Side-chain replacements in a minibinder against an NlpC/P60 protein

The target is a bacterial NlpC/P60 domain-containing protein, possibly a single domain of it.

Target sequence: MVENAAALTGKVGYFWGGKSVCLGWDDRWGVPAVVTADGSDTTGTLVPFGLDCSGLVTWAAVNAAGDADALSAIGNGARDQYSRCTPMAWEDAQPGDLAFFSDLSHVGIVVGTTEAGTLEVVHCSKTLGGVVCSPDGATIGFALIGRPAFYQFYGET

The starting binder has 80 residues: MTQEEYEEFLKKEREFSIAQKRRILKEHGLDPDDERYILSGGEGGPYDVNKLMSEEEKKRALEEENKFIEENWLPPWRRR

The site on the target spans loops around Lys11 and Lys126, strands bearing Val31 and Pro48, and a helical stretch at Ile140. The binder meets it mainly with helix 1, helix 3 and the loop after helix 2. All structures and outcomes here are computed predictions, with nothing measured.

Each variant is made from, and compared with, the best design so far, called the template. Target residues are marked as such; all others are the binder's.

1. Problem: What does p.Glu43Asp do in the loop after helix 2? Solution: Predicted binding is reduced. Glu43 forms a salt bridge with target Lys126, and aspartate keeps the charge but is one carbon shorter. Reach may therefore matter, although the variant cannot be placed reliably enough to check. The starting design remains the template.

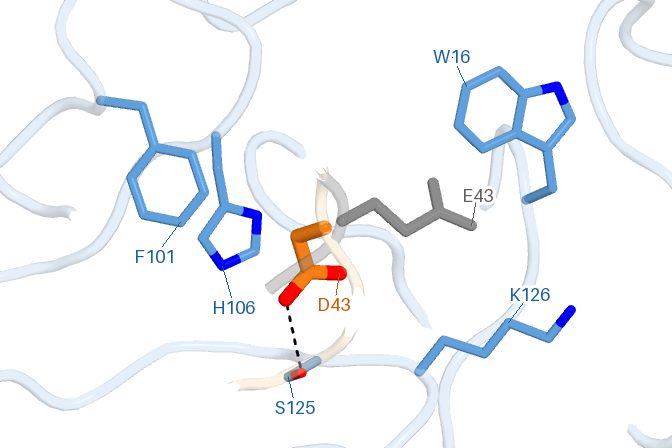
The p.Glu43Asp replacement near target Trp16 and Lys126, with the old side chain gray, the new one orange and target residues blue. Each close-up shows one of several predicted models, with close polar atoms joined by dashes; only those that persist from model to model count as bonds in the text.

2. Problem: How do p.Glu7Gln in helix 1 and p.Leu39Met in helix 2 fare together? Solution: They reduce predicted binding and are dropped. Glu7 lies against target Lys11 and pairs with its charge, while Leu39 only grazes target Leu128 and Ile140. Neutral glutamine cannot form that salt bridge, a plausible cause, but the new pose is uncertain and methionine may contribute.

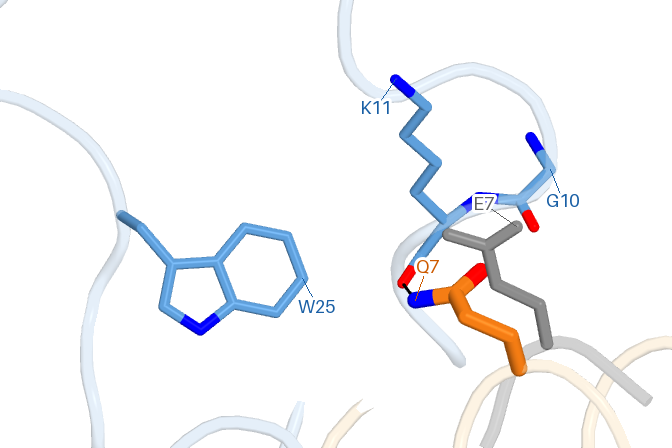
The p.Glu7Gln replacement beside target Gly10, Lys11 and Trp25.

3. Problem: What follows from p.Gly45Ser in the loop? Solution: Predicted binding is reduced, so glycine stays. Gly45 just brushes target Phe101, and no dependable pose emerges with serine. Glycine fits tight spaces and allows backbone angles that other residues resist, and the loop may need either property.

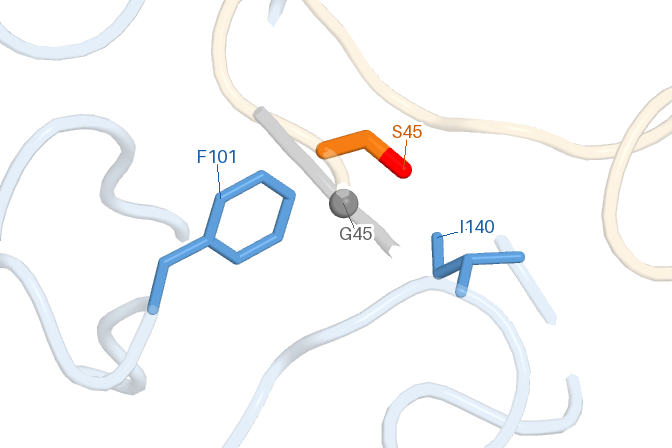
The p.Gly45Ser replacement near target Phe101 and Ile140.

4. Problem: What is the effect of p.Glu65Ala in helix 3? Solution: This variant has reduced predicted binding and is set aside. Glu65 makes only marginal contact with target Lys126, but opposite charges attract even without close packing. Alanine may forfeit that attraction, though its placement is unresolved.

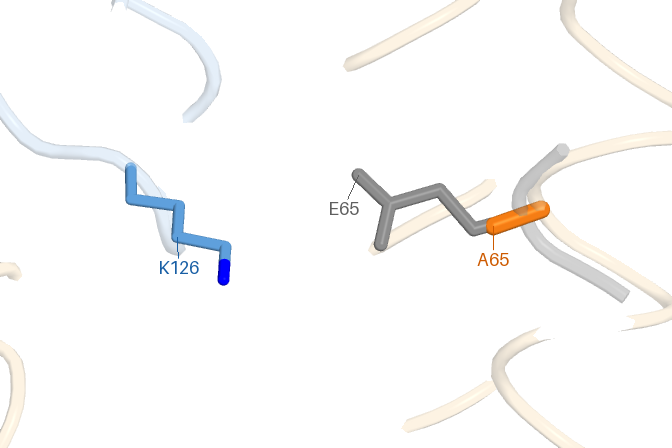
The p.Glu65Ala replacement with target Lys126.

5. Problem: What happens with p.Tyr6Phe in helix 1, p.Ile38Leu in helix 2 and p.Pro46Val in the loop? Solution: Predicted binding is greatly reduced, and none is kept. Tyr6 rests on target Val12 and Gly30 and hydrogen-bonds to the backbone of target Gly13. Ile38 skims target Leu128, and Pro46 sits against target Gly141. Losing the tyrosine hydroxyl or proline's rigidity could matter, but the three changes are inseparable and leave no trustworthy pose.

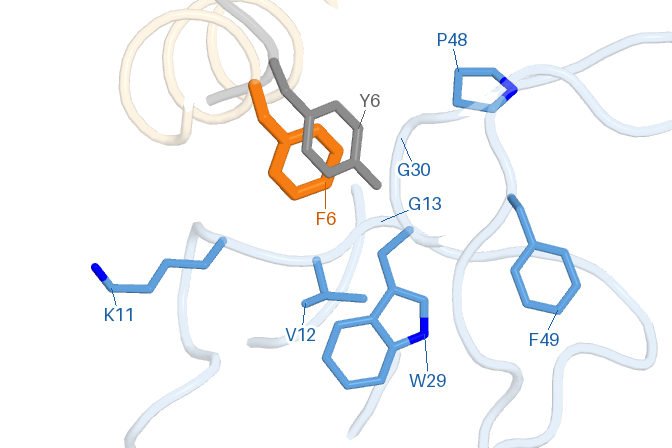
The p.Tyr6Phe replacement near target Val12, Gly13 and Gly30, with the variant laid onto the template's pose.

6. Problem: How does the binder respond to p.Gln3Phe and p.Lys21Arg in helix 1, plus p.Glu43Lys? Solution: The reduction in predicted binding is large, and the template stands. Gln3 hydrogen-bonds to the backbone of target Lys11 and leans on target Trp25, while Lys21 meets target Thr127. Phenylalanine's side chain cannot make that hydrogen bond, and Lys43 would bring a like charge to target Lys126. Either could hurt, but the new contacts cannot be established.

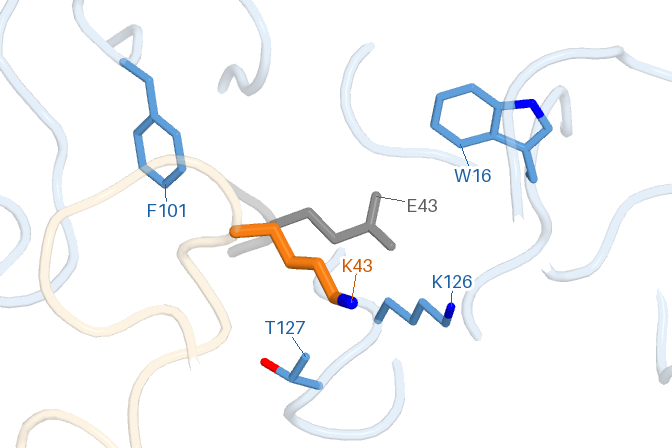
The p.Glu43Lys replacement near target Lys126 and Thr127, with the variant laid onto the template's pose.

7. Problem: What does p.Gly45Phe do? Solution: It reduces predicted binding and is discarded. Glycine's light contact with target Phe101 gives way to an uncertain pose. Since a small polar side chain and a large aromatic one both fare worse, the position probably favors having none.

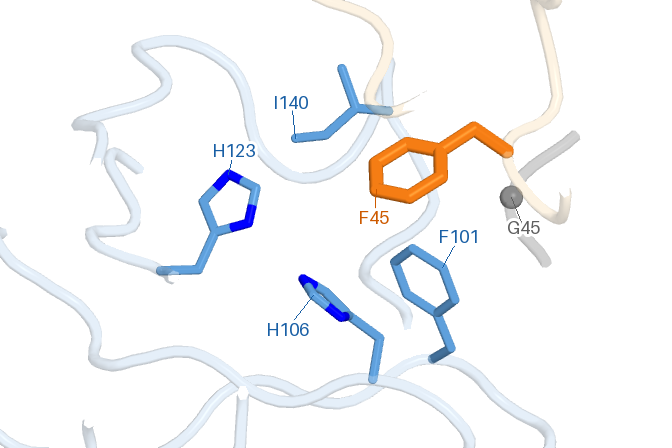
The p.Gly45Phe replacement among target Phe101, His106, His123 and Ile140.

8. Problem: What comes of p.Glu13Leu, p.Leu39Phe and p.Leu62Glu, one in each helix? Solution: Predicted binding is reduced, and all three are left behind. Glu13 grazes target Gly129, Leu39 grazes target Leu128 and Ile140, and Leu62 lies against target Asp41. Glutamate beside that aspartate could be repelled, but without a reliable pose or separate variants the cause stays open.

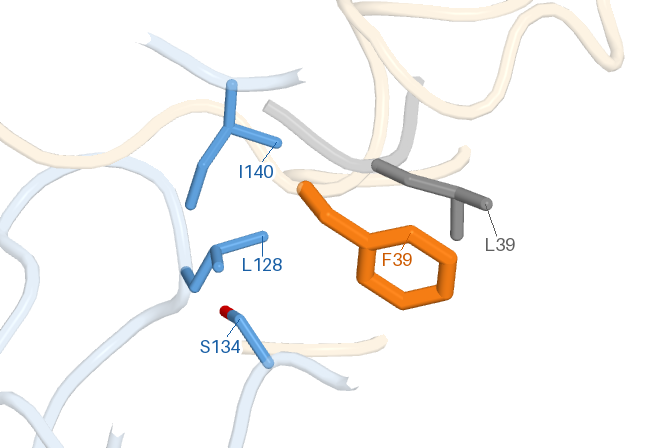
The p.Leu39Phe replacement near target Leu128, Ser134 and Ile140.

9. Problem: What about p.Met53Leu, in the loop before helix 3? Solution: Predicted binding is essentially unchanged, and the template keeps methionine. Neither side chain makes lasting contact with the target, which fits a neutral hydrophobic swap. Elsewhere, Trp73 gains a hydrogen bond to the backbone of target Gly30, without evident benefit.

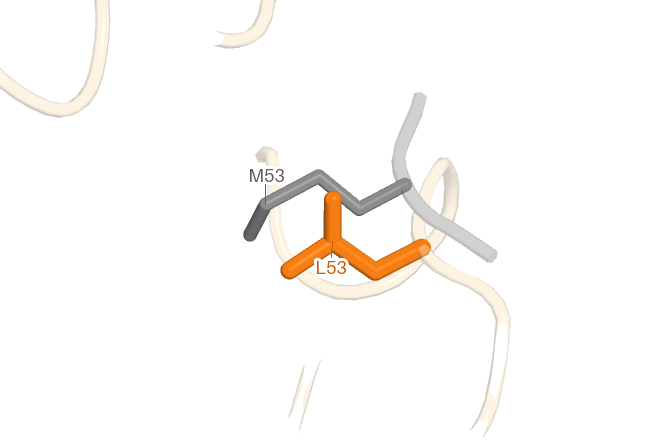
The p.Met53Leu replacement, with no target residue close enough to be drawn.

10. Problem: How do p.Ser17Phe in helix 1 and p.Ile69Tyr in helix 3 perform? Solution: Predicted binding is greatly improved, and this variant becomes the template. Ser17 hardly reaches target Thr127, whereas Phe17 presses against it and target Lys126. Tyr69 likewise turns a glancing contact with target Val47 into real packing. The rings probably fill gaps, though their shares of the gain are unknown. Arg14 also gains a hydrogen bond to the backbone of target Leu128, the Gly45 backbone bonds to target Asp103, and Tyr47 meets target Ile140, while Trp73 leaves target Val31.

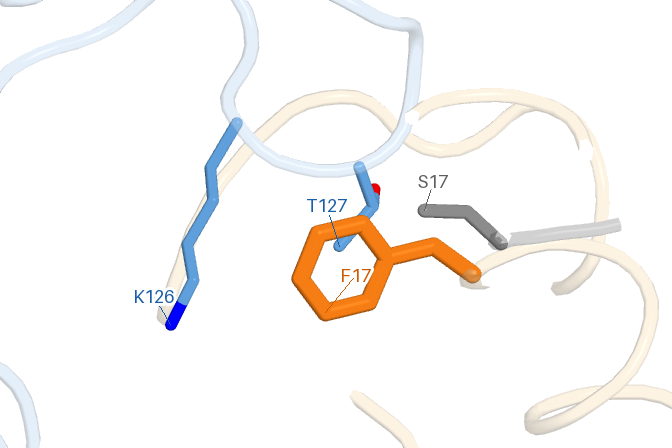
The p.Ser17Phe replacement beside target Lys126 and Thr127.

11. Problem: What results from p.Phe17Met with the loop replacements p.Ser40Asp and p.Glu43Asp? Solution: Predicted binding is sharply reduced, so none carries forward. In the template, Phe17 covers target Lys126 and Thr127, the Ser40 backbone bonds to that threonine, and Glu43 pairs with that lysine. All three changes thus border one target loop, and the pose becomes unreliable. Asp43 was unfavorable alone, but need not explain the whole loss.

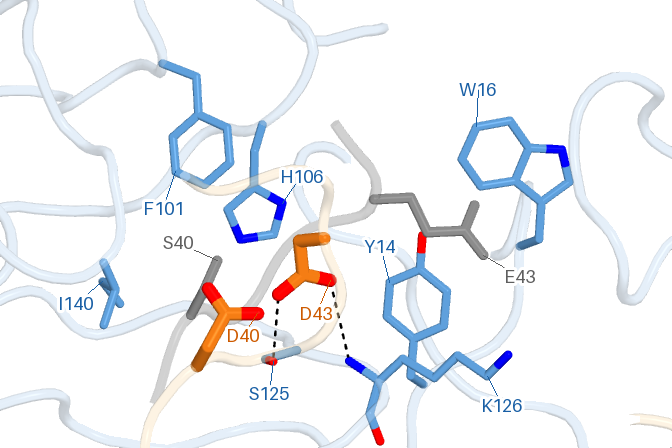
The p.Glu43Asp and p.Ser40Asp replacements near target Phe101, Lys126 and Ile140.

12. Problem: What does p.Ser40Thr do on its own? Solution: It improves predicted binding and enters the template. Thr40 retains serine's backbone hydrogen bond to target Thr127, adds one to the backbone of target Ile140, and nestles against that residue. The extra methyl group probably supplies packing while helping to orient the hydroxyl.

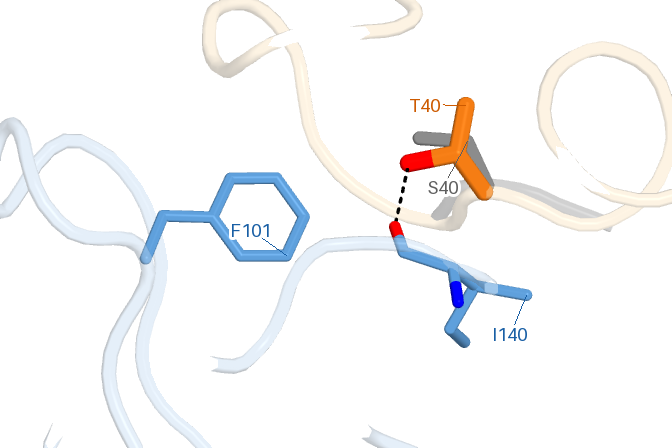
The p.Ser40Thr replacement near target Phe101 and Ile140.

13. Problem: What is the result of p.Glu13Gln and p.Ala19Lys in helix 1, with p.Pro76Leu in helix 3? Solution: Predicted binding is improved, and all three join the template. Like glutamate, Gln13 only brushes target Lys126 and Gly129, now adding target Gly130. Positions 19 and 76 have no steady contact before or after. Elsewhere, Tyr69 gains target Pro48 and Trp77 gains target Val31 and Pro32, while Tyr6 loses target Val12, Trp29 and its hydrogen bond to target Gly13. Removing proline may let helix 3 settle differently, but no replacement can be credited alone.

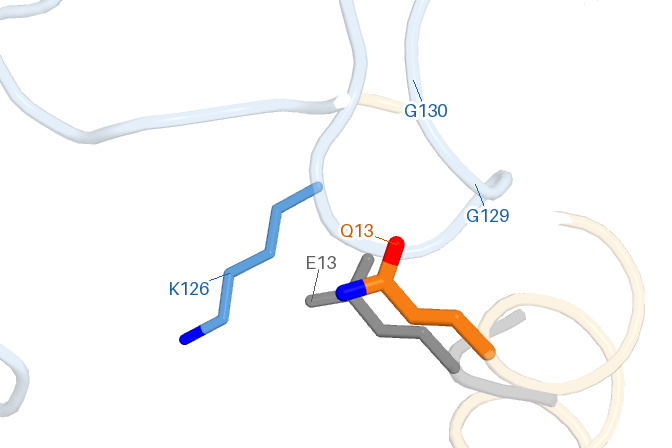
The p.Glu13Gln replacement near target Lys126, Gly129 and Gly130.

14. Problem: How do p.Glu7Asp, p.Gln13Glu and the helix 3 replacement p.Asn66Tyr fare? Solution: A large reduction in predicted binding leaves the template as it is. Asp7 loses glutamate's packing and salt bridge with target Lys11, Glu13 loses its faint contacts, and position 66 trades a light touch on target Thr45 for one on target Leu46. Gln3 and Gly41 lose hydrogen bonds to target Lys11 and Ser125, respectively, and Tyr6 leaves target Pro48. Aspartate's shorter reach is one possible cause.

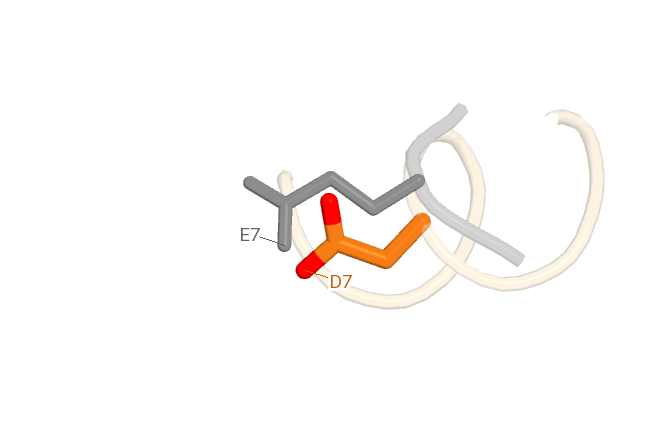
The p.Glu7Asp replacement, with the old binder laid onto the new pose and no target residue close enough to be drawn.

15. Problem: What happens when p.Phe17Met accompanies the loop replacement p.Lys51Asp? Solution: Predicted binding is reduced, and neither is adopted. Met17 still meets target Thr127 but loses target Lys126, suggesting that a flexible chain covers less than the ring. Asp51 gives up lysine's slight contact with target Asp103 and may be repelled by it, so either change could be responsible.

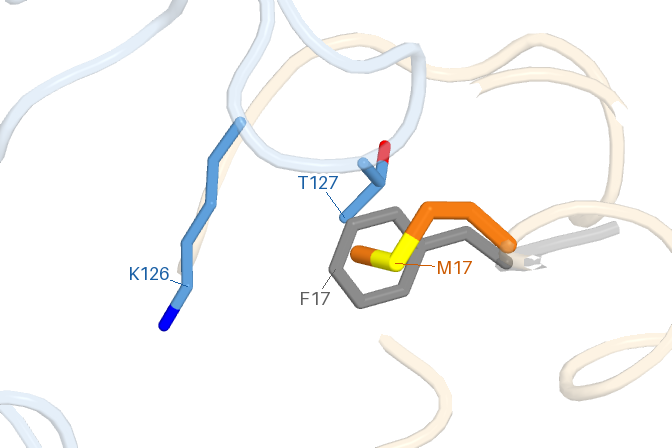
The p.Phe17Met replacement beside target Lys126 and Thr127.

16. Problem: What do p.Tyr6Phe and p.Leu10Phe in helix 1 do alongside p.Trp77Arg in helix 3? Solution: Together they greatly reduce predicted binding and are not retained. Phe6 keeps target Gly30 but loses target Pro48. Phe10 keeps target Lys11, Val12 and Gly13 but loses target Gly129. Arg77 keeps target Pro32 but loses target Val31. Glu43 gains target Trp16, yet Gln3 leaves target Trp25 and Glu7 loses both packing and salt bridge with target Lys11. Altered shapes may unseat helix 1, although no single cause is isolated.

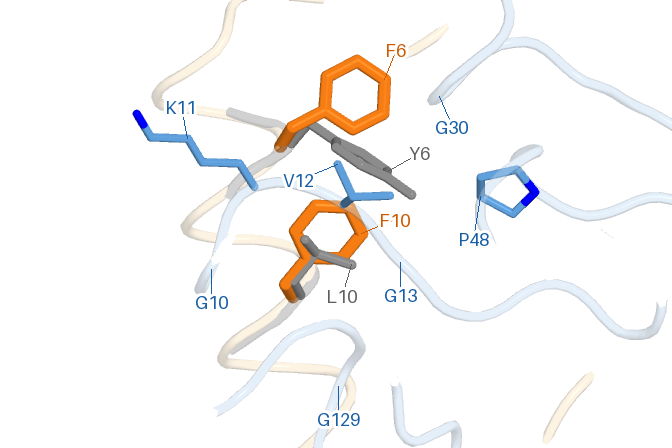
The p.Leu10Phe and p.Tyr6Phe replacements near target Lys11, Val12, Gly30 and Pro48.

The best design is variant 13, with a confidently modelled interface and predicted binding greatly improved over the start. It carries p.Glu13Gln, p.Ser17Phe, p.Ala19Lys, p.Ser40Thr, p.Ile69Tyr and p.Pro76Leu.

Final sequence: MTQEEYEEFLKKQREFFIKQKRRILKEHGLDPDDERYILTGGEGGPYDVNKLMSEEEKKRALEEENKFYEENWLPLWRRR

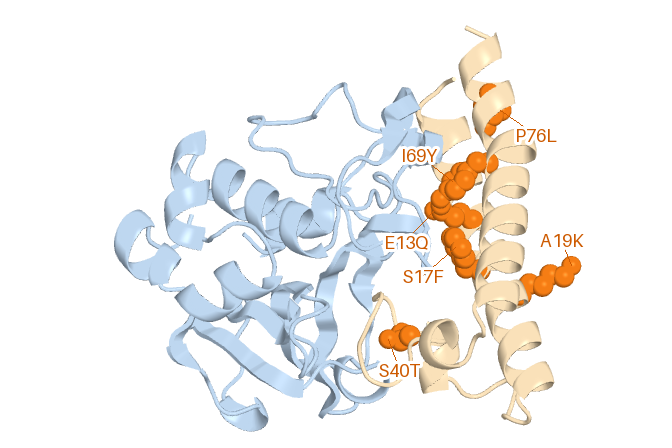
The final complex, with the target pale blue, the binder pale orange and side chains that differ from the start as orange spheres.

What does this target want from a binder? The predictions favor aromatic packing, with Phe17 against target Lys126 and Thr127, and Tyr69, Trp73 and Trp77 across the patch formed by target Val31, Pro32, Val47 and Pro48. They favor full-length acidic side chains, with Glu7 facing target Lys11, and Glu43 and Glu65 facing target Lys126. Gln3, Tyr6 and Leu10 complete helix 1's polar and hydrophobic fit, though none is tested alone.

In the loop, the predictions favor small, hydroxyl-bearing Thr40 against target Ile140, and glycine at 45, whose backbone bonds to target Asp103 and Ser105. They argue against adding a side chain at 45, shortening Glu43 or removing the charge at 65. With less certainty, because these changes come in groups, they also disfavor shortening or neutralizing Glu7, placing like charges face to face, and giving up the rings at 17 and 77.